# Changing a nanobody's side chains against RsfS

The target is ribosomal silencing factor RsfS from a Verrucomicrobiales bacterium: MPNKTPETAPRQLAILCAELADKVKAEDVRVLDVRGVSGVTDYFVLATGNNEPHVRAIWNEIARRTKELHLTTTRNPEGARSGKWVVLDFYDVVVHVLHRDQRTEYDLDALWNDAPTVPLPFIEKATA

The starting binder is a nanobody: EVQLVESGGGLVQAGGSLRLSCVASGISIRFHPMAWYRQPPGNERDWVATIILGRTKYADSVKGRFTVSRDNAKNTLYLQMNSLEPEDTATYYCWDAPTDIWGQGTLVTVSS

Here is the predicted structure of the unmutated complex.
């Protein structure tokens, strides 16, 4: 039998958020393992929308499904009004849904290139 | 009501230091992408520094002299400015990316 290392609830939540983003066709979906690097959270989930309505669709799907599973945040998502950069704060998992212009401007993949990524075999990565 | 309020500006001699504060109210800024900008007199608003996903980036003109930090317990973003130069004279603004809200600004004047 393979080694059975139990996955933590935060890791499972991060993977779920990534899967939900992928189902609504988010681009460049990544899960960053920032335990011991950030000091205040365990995982970042990054997902990119093509336009403001797409950003809204992505975070709405995540918010809807996590609410159905009783995985609520303590507040409404910040930035939902602008549709350019939305933060869903689940404490141990922080989801960032961005307009592609914001992702490109800040070069987020390079910013955290030293953080391990969580494998997401259900998502085909976009071409580099 | 969501607000960002900057403070800590003032008159300082070249080579001196100041720490600017940006206190947020009405939102939690934990892990928000945020930035400092500055507007020199008679000029356009220039990017200074960004804190994003727990990491920081700086304009070349301020690298090594300015440091951004955030205190989540006080819901406050800081800009520590050291080795100030007359070219750093500007009104400094705090910006919160998710809400697209700006503070009112705090004036920094660096003499001689």
């Amino acid at each position: 039998m393979p080694n059975k290392t139990p996955e933590t609830a935060p890791r499972q939540l991060a993977i779920l958020c990534a899967e939900l983003a992928d189902k609504v066709k988010a681009e460049d979906v990544r899960v960053l393992d920032v335990r011991g690097v950030s000091g205040v959270t365990d995982y970042f989930v990054l997902a990119t929308g093509n336009n403001e309505p797409h950003v809204r669709a992505i975070w709405n799907e995540i918010a809807r499904r996590t609410k159905e599973l009783h995985l609520t945040t303590t507040r409404n998502p910040e930035g939902a009004r602008s549709g350019k950069w939305v933060v869903l704060d689940f404490y141990d998992v922080v989801v960032h849904v961005l307009h592609r212009d914001q992702r490109t401007e800040y070069d987020l993949d390079a910013l955290w290139n030293d953080a391990p990524t969580v494998p997401l075999p259900f998502i085909e990565k976009a071409t580099a | 009501e969501v607000q960002l309020v900057e403070s800590g500006g003032g008159l300082v001699q070249a080579g001196g230091s100041l720490r600017l504060s940006c206190v947020a109210s009405g939102i939690s800024i934990r892990f928000h992408p945020m930035a400092w900008y500055r507007q020199p007199p008679g000029n356009e608003r220039d990017w200074v520094a960004t804190i994003i996903l727990g990491r920081t980036k700086y304009a070349d003109s301020v690298k090594g002299r300015f440091t951004v930090s955030r205190d989540n317990a006080k819901n406050t973003l800081y800009l520590q400015m050291n080795s100030l130069e007359p070219e750093d004279t500007a009104t400094y603004y705090c910006w919160d990316a998710p809400t697209d809200i700006w503070g009112q600004g705090t004036l920094v004047t660096v003499s001689s």

Numbering runs sequentially along each chain, without an antibody scheme. All structures and outcomes here are computed, so experiments might show something different.

The site on the target combines strand residues Phe44, Trp85, Val87 and Val94 with helical Tyr106, Leu108, Leu111 and Trp112. This largely hydrophobic surface also offers acidic groups at Glu78, Asp89 and Asp114. The nanobody meets it with its binding loops, CDR1, CDR2 and CDR3. Each mutant is made from and compared with the parent, the best design so far, and its changes carry forward only if it ranks higher.

## Arginine 55 to methionine

Changing arginine 55 to methionine in CDR2 lowers predicted affinity. Arg55 lies against the target's Leu111 and Trp112, hydrogen-bonds to the Leu111 backbone and forms a salt bridge with Asp114. The mutant has no reliable modelled structure, but methionine offers length without charge, so losing the polar interactions is a likely cause.

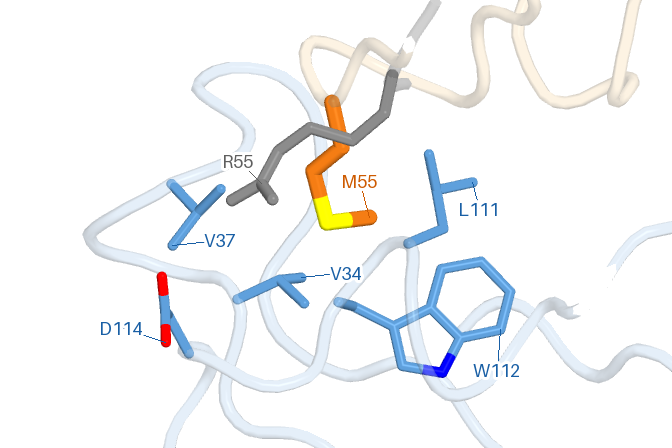
Arginine 55 to methionine, with the old side chain gray, the new one orange and target residues including Leu111, Trp112 and Asp114 blue. Only one of the repeated predictions is pictured each time, with dashes for its possible hydrogen bonds; some don't hold up in repeat predictions, and the text doesn't count them.

## Proline 33 and leucine 53 to phenylalanine

With proline 33 and leucine 53 both changed to phenylalanine, the mutant ranks about level with the parent, which stays. In CDR1, Phe33 keeps proline's contact with the target's Trp85 and adds Tyr106 and Leu108. In CDR2, Phe53 retains target Phe44 and Trp112 but loses Leu46, His96, Leu108 and a backbone hydrogen bond to Trp112. Gains and losses may cancel.

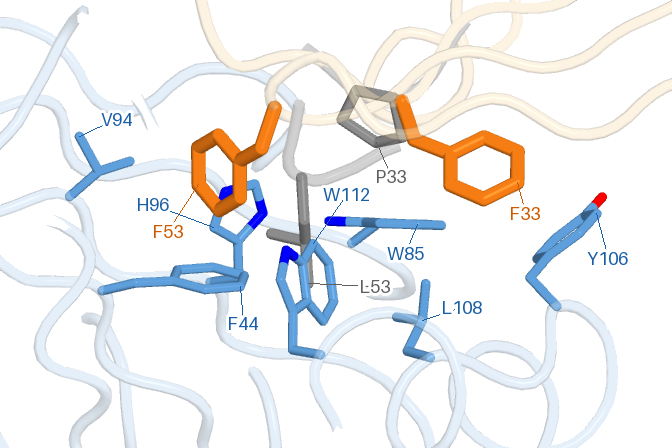
Proline 33 and leucine 53 to phenylalanine, near target Phe44, Trp85, Tyr106 and Trp112.

## Phenylalanine 31 to histidine

Changing phenylalanine 31 to histidine leaves predicted affinity about the same, and the parent is kept. The smaller, more polar CDR1 ring still meets the target's Val40, Thr41 and Val94. It no longer reaches target Phe44, a contact that seems dispensable here.

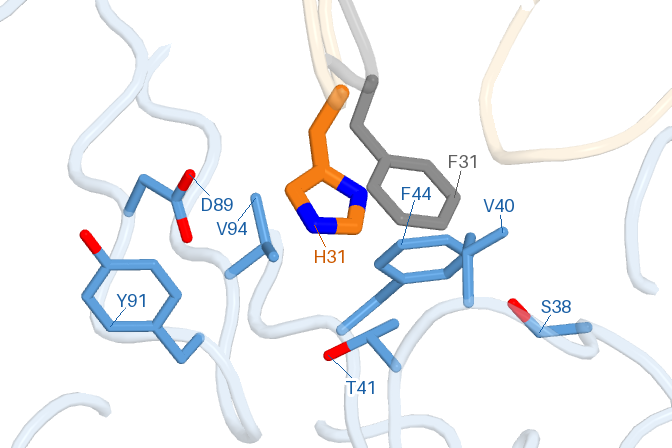
Phenylalanine 31 to histidine, beside target Val40, Thr41, Phe44 and Val94.

## Isoleucine 52 to threonine, lysine 57 to aspartate

The mutant combining isoleucine 52 to threonine with lysine 57 to aspartate scores below the parent. Ile52 sits among the target's Trp85, Tyr106, Leu108 and Leu111, while Lys57 leans on Leu111. The new contacts are uncertain, but both CDR2 changes remove hydrocarbon from a hydrophobic patch, and either could be responsible.

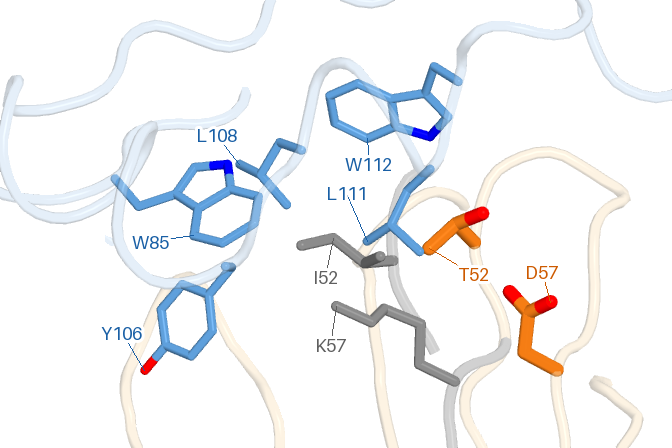
Isoleucine 52 to threonine and lysine 57 to aspartate, near target Trp85 and Leu111.

## Isoleucine 52 to leucine, arginine 55 to glycine

Together, isoleucine 52 to leucine and arginine 55 to glycine are computed to be unfavorable. No dependable structure emerges. Leucine stays hydrophobic but branches differently, while glycine has no side chain to cover the target's Trp112 or pair with Asp114. Their effects cannot be separated.

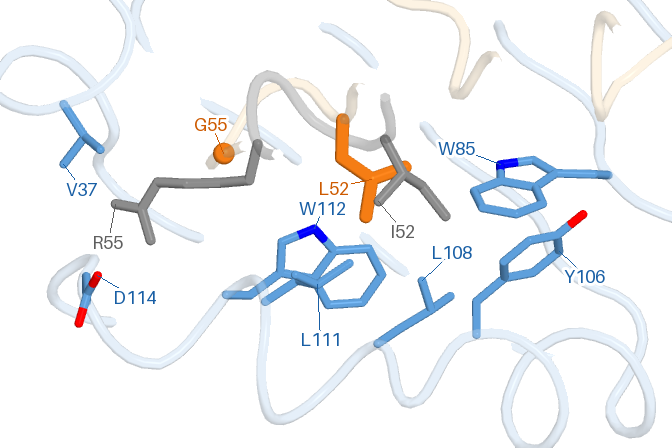
Isoleucine 52 to leucine and arginine 55 to glycine, near target Trp85, Trp112 and Asp114.

## Phenylalanine 31 to histidine, histidine 32 to serine

Predicted affinity rises when phenylalanine 31 to histidine is joined by histidine 32 to serine, and this mutant becomes the parent. His31 again touches the target's Val40, Thr41 and Val94. His32 rests on target Glu78 and Val87, whereas Ser32 finds no consistent partner. Since His31 alone is neutral, serine appears to make the difference in this pairing, although the contacts do not explain why.

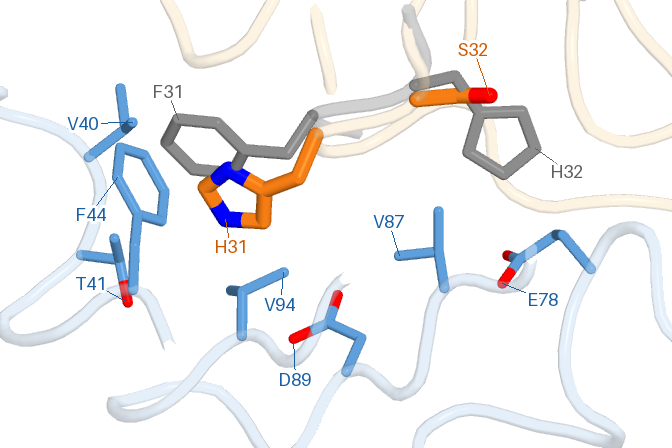
Phenylalanine 31 to histidine and histidine 32 to serine, near target Val40, Glu78 and Val87.

## Proline 98 to isoleucine

Changing proline 98 to isoleucine in CDR3 makes predicted affinity fall sharply. Pro98 presses against the target's Glu78, and its backbone hydrogen-bonds to target Ser82. The mutant cannot be placed with confidence. Proline's ring restricts the backbone, so it may hold a loop shape that isoleucine cannot.

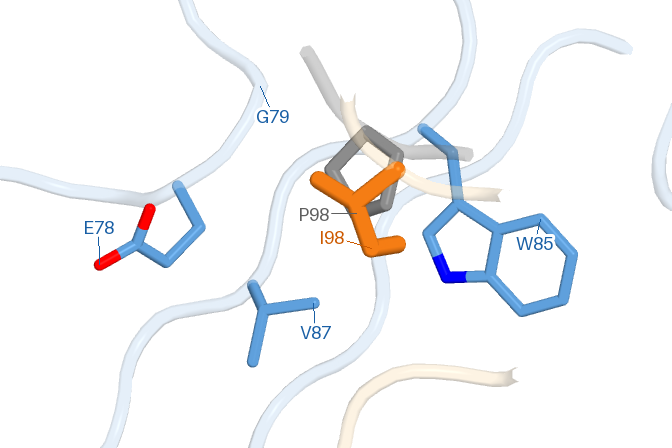
Proline 98 to isoleucine, beside target Glu78, Trp85 and Val87.

## Proline 98 to alanine, threonine 99 to serine

The mutant with proline 98 to alanine and threonine 99 to serine underperforms in silico. Its contacts are unresolved. Thr99 only grazes the target's Gly79, making loss of the proline ring the likelier cause, though the serine change may contribute.

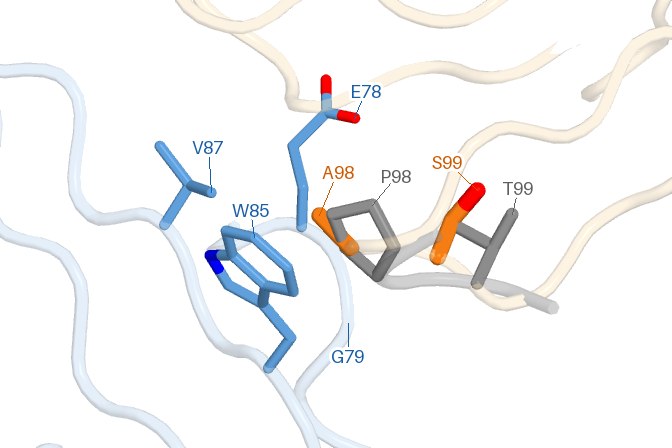
Proline 98 to alanine and threonine 99 to serine, near target Glu78 and Gly79.

## Leucine 53 to glycine, threonine 99 to serine

Pairing leucine 53 to glycine with threonine 99 to serine gives a mutant that ranks lower. Leu53 nestles among the target's Phe44, His96, Leu108 and Trp112. Glycine would leave that space empty and loosen CDR2, but no reliable structure confirms this, and Ser99 may share the cost.

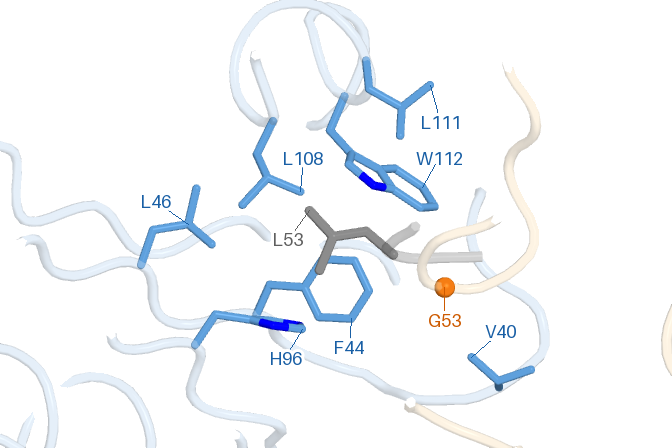
Leucine 53 to glycine, among target Phe44, His96, Leu108 and Trp112.

## Proline 33 to phenylalanine, proline 98 to isoleucine

With proline 33 to phenylalanine and proline 98 to isoleucine, the mutant scores far below the parent. The prolines contact the target's Trp85 and Glu78 respectively, and where their replacements sit is unclear. Ile98 causes a large drop alone, so this result says little about Phe33.

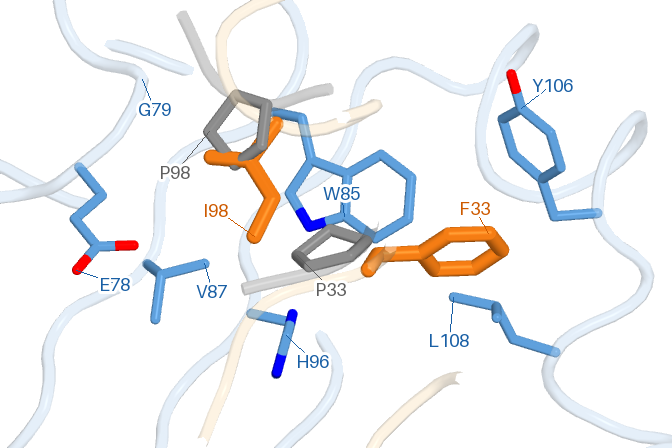
Proline 33 to phenylalanine and proline 98 to isoleucine, near target Glu78, Trp85 and Tyr106.

## Arginine 30 to alanine

Predicted affinity falls on changing arginine 30 to alanine. This CDR1 arginine forms a salt bridge with the target's Asp89 and hydrogen-bonds to the backbone at Val40 and Tyr91. The mutant's placement is uncertain, but a methyl group can supply none of these bonds, which probably explains the loss.

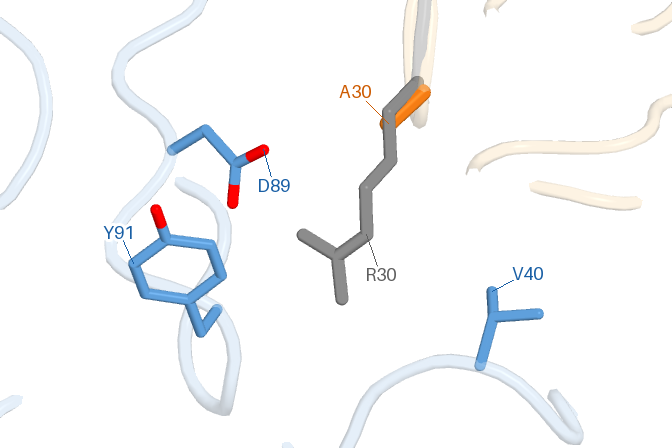
Arginine 30 to alanine, beside target Val40, Asp89 and Tyr91.

## Leucine 53 to threonine

Leucine 53 to threonine is computed to be unfavorable. The new contacts cannot be established. Shorter and partly polar, threonine presumably makes a poor substitute for leucine against the aromatic rings of the target's Phe44 and Trp112.

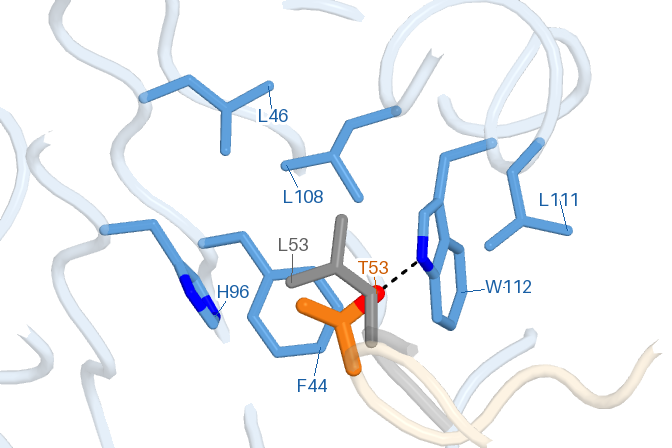
Leucine 53 to threonine, among target Phe44, Leu108 and Trp112.

## Histidine 31 to aspartate

The histidine 31 to aspartate mutant ranks lower than the parent. His31 covers the target's Val40, Thr41 and Val94, as phenylalanine does. Aspartate has no ring for that packing and may be repelled by target Asp89, though there is no trustworthy structure to check this against.

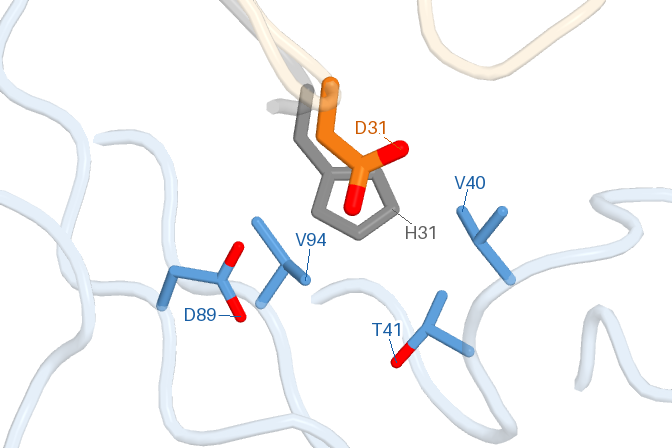
Histidine 31 to aspartate, beside target Val40, Thr41, Asp89 and Val94.

## Arginine 55 to lysine, alanine 97 to glycine

The mutant carrying arginine 55 to lysine and alanine 97 to glycine scores far above the parent and replaces it. Lys55 gives up the hydrogen bond to the target's Leu111 backbone but keeps the Asp114 salt bridge and the packing against Leu111 and Trp112. In CDR3, Gly97 merely brushes target Trp85, as alanine does.

Elsewhere, His31 trades target Thr41 for Asp89, and Ile52 loses target Tyr106. Leu53 trades target His96 for Val94 and gains a backbone hydrogen bond to Ser38. The loops may be settling into a better fit, but neither change can be credited alone.

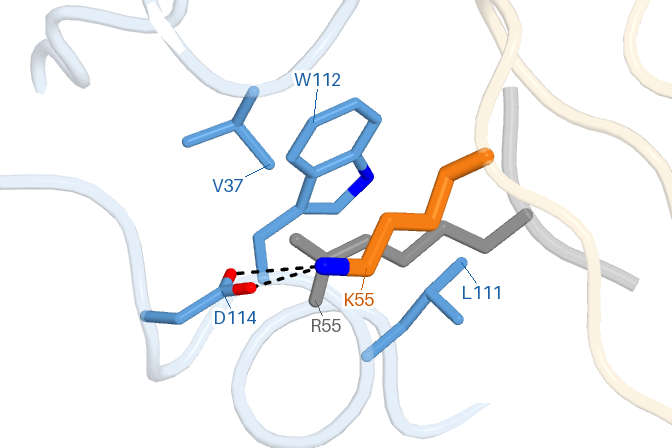
Arginine 55 to lysine, beside target Leu111, Trp112 and Asp114.

## Proline 98 to isoleucine, next to Gly97

In this parent, proline 98 to isoleucine is computed to be strongly unfavorable. Pro98 now lies against the target's Glu78, Trp85 and Val87, while the mutant's contacts remain undetermined. Isoleucine is also nonpolar, so proline's compact shape or rigidity seems to be what matters.

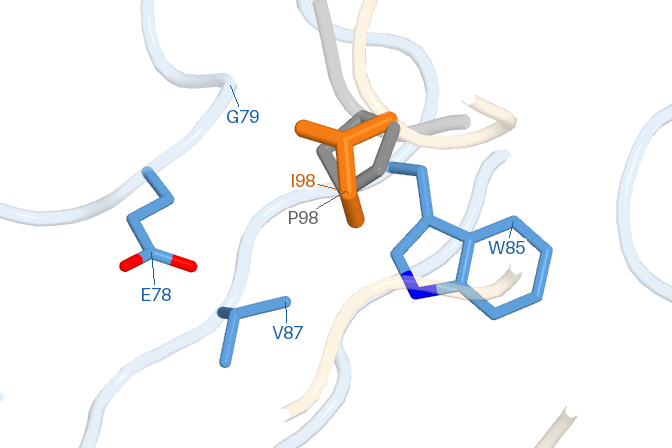
Proline 98 to isoleucine, near target Glu78, Gly79, Trp85 and Val87.

## Isoleucine 52 to leucine, glycine 54 to tyrosine

Predicted affinity falls steeply with isoleucine 52 to leucine and glycine 54 to tyrosine. Ile52 contacts the target's Trp85 and Leu111, and Gly54 skims target Ser38 and Val40. No clear binding arrangement emerges. Tyrosine may crowd CDR2, but leucine also appears in an earlier lower-ranking mutant and remains suspect.

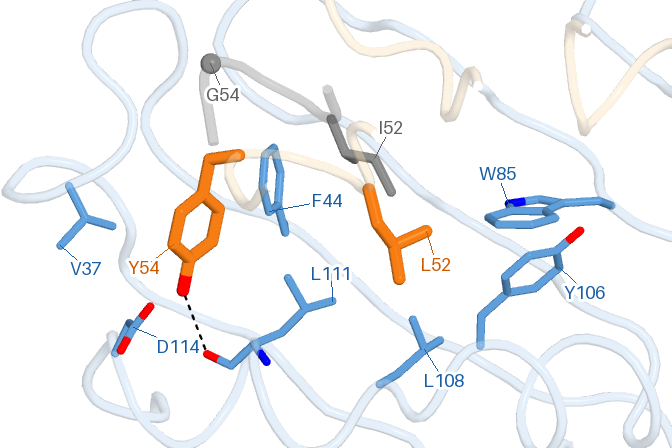
Isoleucine 52 to leucine and glycine 54 to tyrosine, near target Val37, Trp85 and Leu111.

## Leucine 53 to isoleucine

The leucine 53 to isoleucine mutant ranks far lower. Ile53 keeps the target's Phe44, Val94 and Trp112 but loses the backbone hydrogen bond to Ser38 and the contact with Thr41, which the binder's His31 picks up. Moving the branch closer to the backbone may disturb the loop's fit, even at unchanged size.

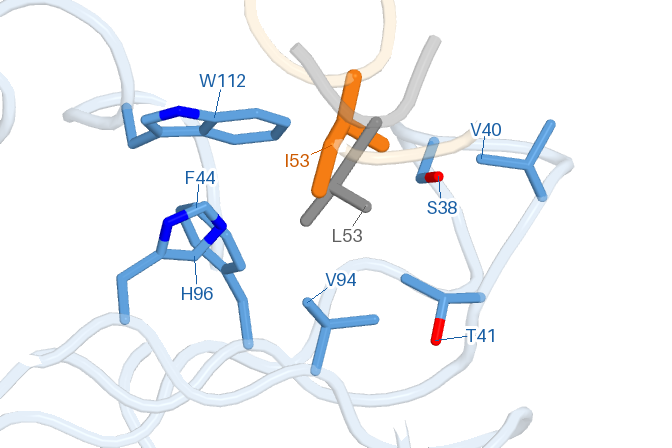
Leucine 53 to isoleucine, among target Ser38, Thr41, Phe44 and Trp112.

## Proline 33 to phenylalanine

With proline 33 to phenylalanine alone, the mutant greatly outperforms the parent in silico and takes its place. Pro33 touches the target's Trp85, Val87 and His96; Phe33 keeps Trp85 and exchanges the others for Tyr106 and Leu108. The large ring plausibly fills this aromatic, hydrophobic patch better.

Meanwhile, Arg30 gains a hydrogen bond to the target's Tyr91 backbone, the His31 backbone bonds to target His96, and Ile52 moves from target Trp85 and Leu111 to Phe44. Earlier, the accompanying changes or the different parents may have masked this benefit.

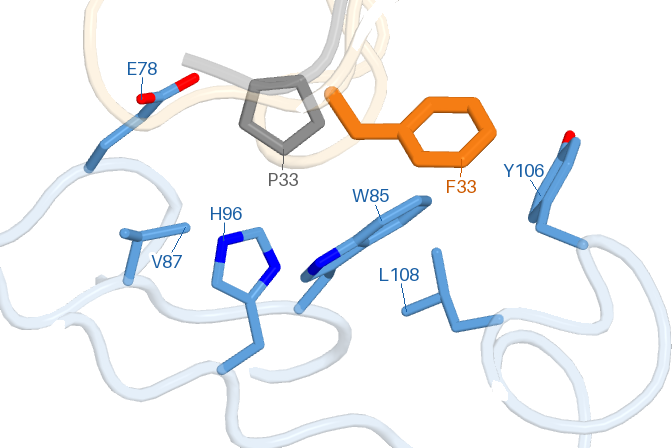
Proline 33 to phenylalanine, beside target Trp85, Tyr106 and Leu108.

## Leucine 53 to tyrosine

Changing leucine 53 to tyrosine brings a large fall in predicted affinity. Tyr53 retains the target's Phe44, Val94 and Trp112, but swaps Thr41 for Val40 and loses the Ser38 hydrogen bond. The newly gained bonds from the binder's Arg30 and His31 also disappear, suggesting that the bulkier ring unsettles CDR1.

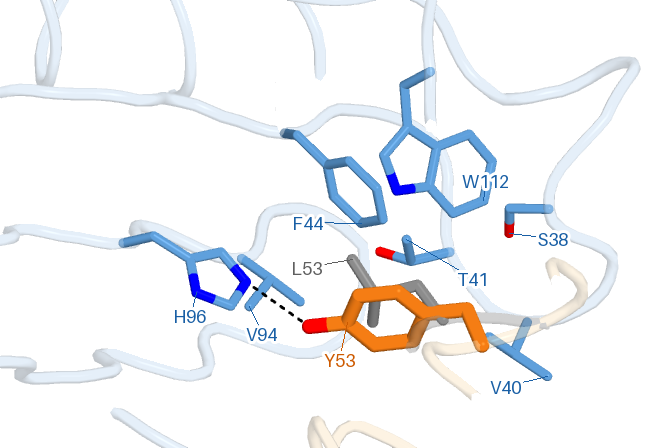
Leucine 53 to tyrosine, among target Val40, Phe44, Val94 and Trp112.

## What RsfS wants from a binder

The best design overall is: EVQLVESGGGLVQAGGSLRLSCVASGISIRHSFMAWYRQPPGNERDWVATIILGKTKYADSVKGRFTVSRDNAKNTLYLQMNSLEPEDTATYYCWDGPTDIWGQGTLVTVSS

It carries His31, Ser32, Phe33, Lys55 and Gly97, and ranks far above the start. In its confidently modelled interface, His31 hydrogen-bonds to the target's Glu78 and Asp89, and Ser32 now bonds to Glu78 as well.

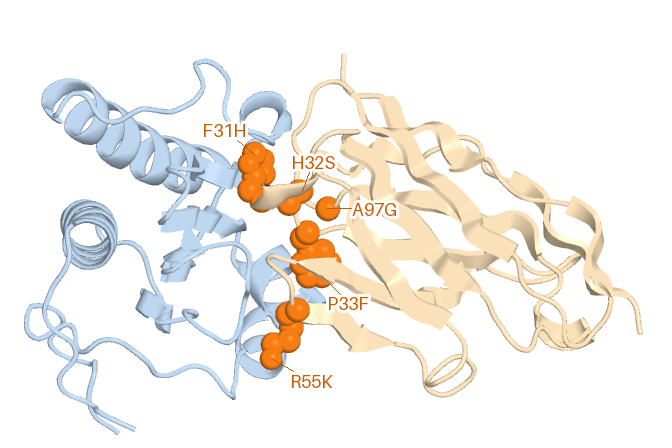
The final complex, with the target pale blue, the binder pale orange and side chains that differ from the start as orange spheres.

The predictions favor a closely fitted hydrophobic core: phenylalanine at binder position 33 against the target's Trp85, Tyr106 and Leu108, leucine at 53 against Phe44, Val94 and Trp112, and proline at 98 against Glu78, Trp85 and Val87. Around it they favor positive charges, with Arg30 facing target Asp89 and Lys55 facing target Asp114, although lysine's advantage is seen only together with Gly97. A ring at binder position 31 and a small polar residue at 32 also suit the site.

The predictions argue against removing those positive charges, placing aspartate at 31 or replacing Pro98. Keeping Ile52 is prudent, though it is only ever changed in pairs. At binder position 53, hydrophobicity alone appears insufficient: no smaller, differently branched or aromatic replacement tried is computed to improve on leucine.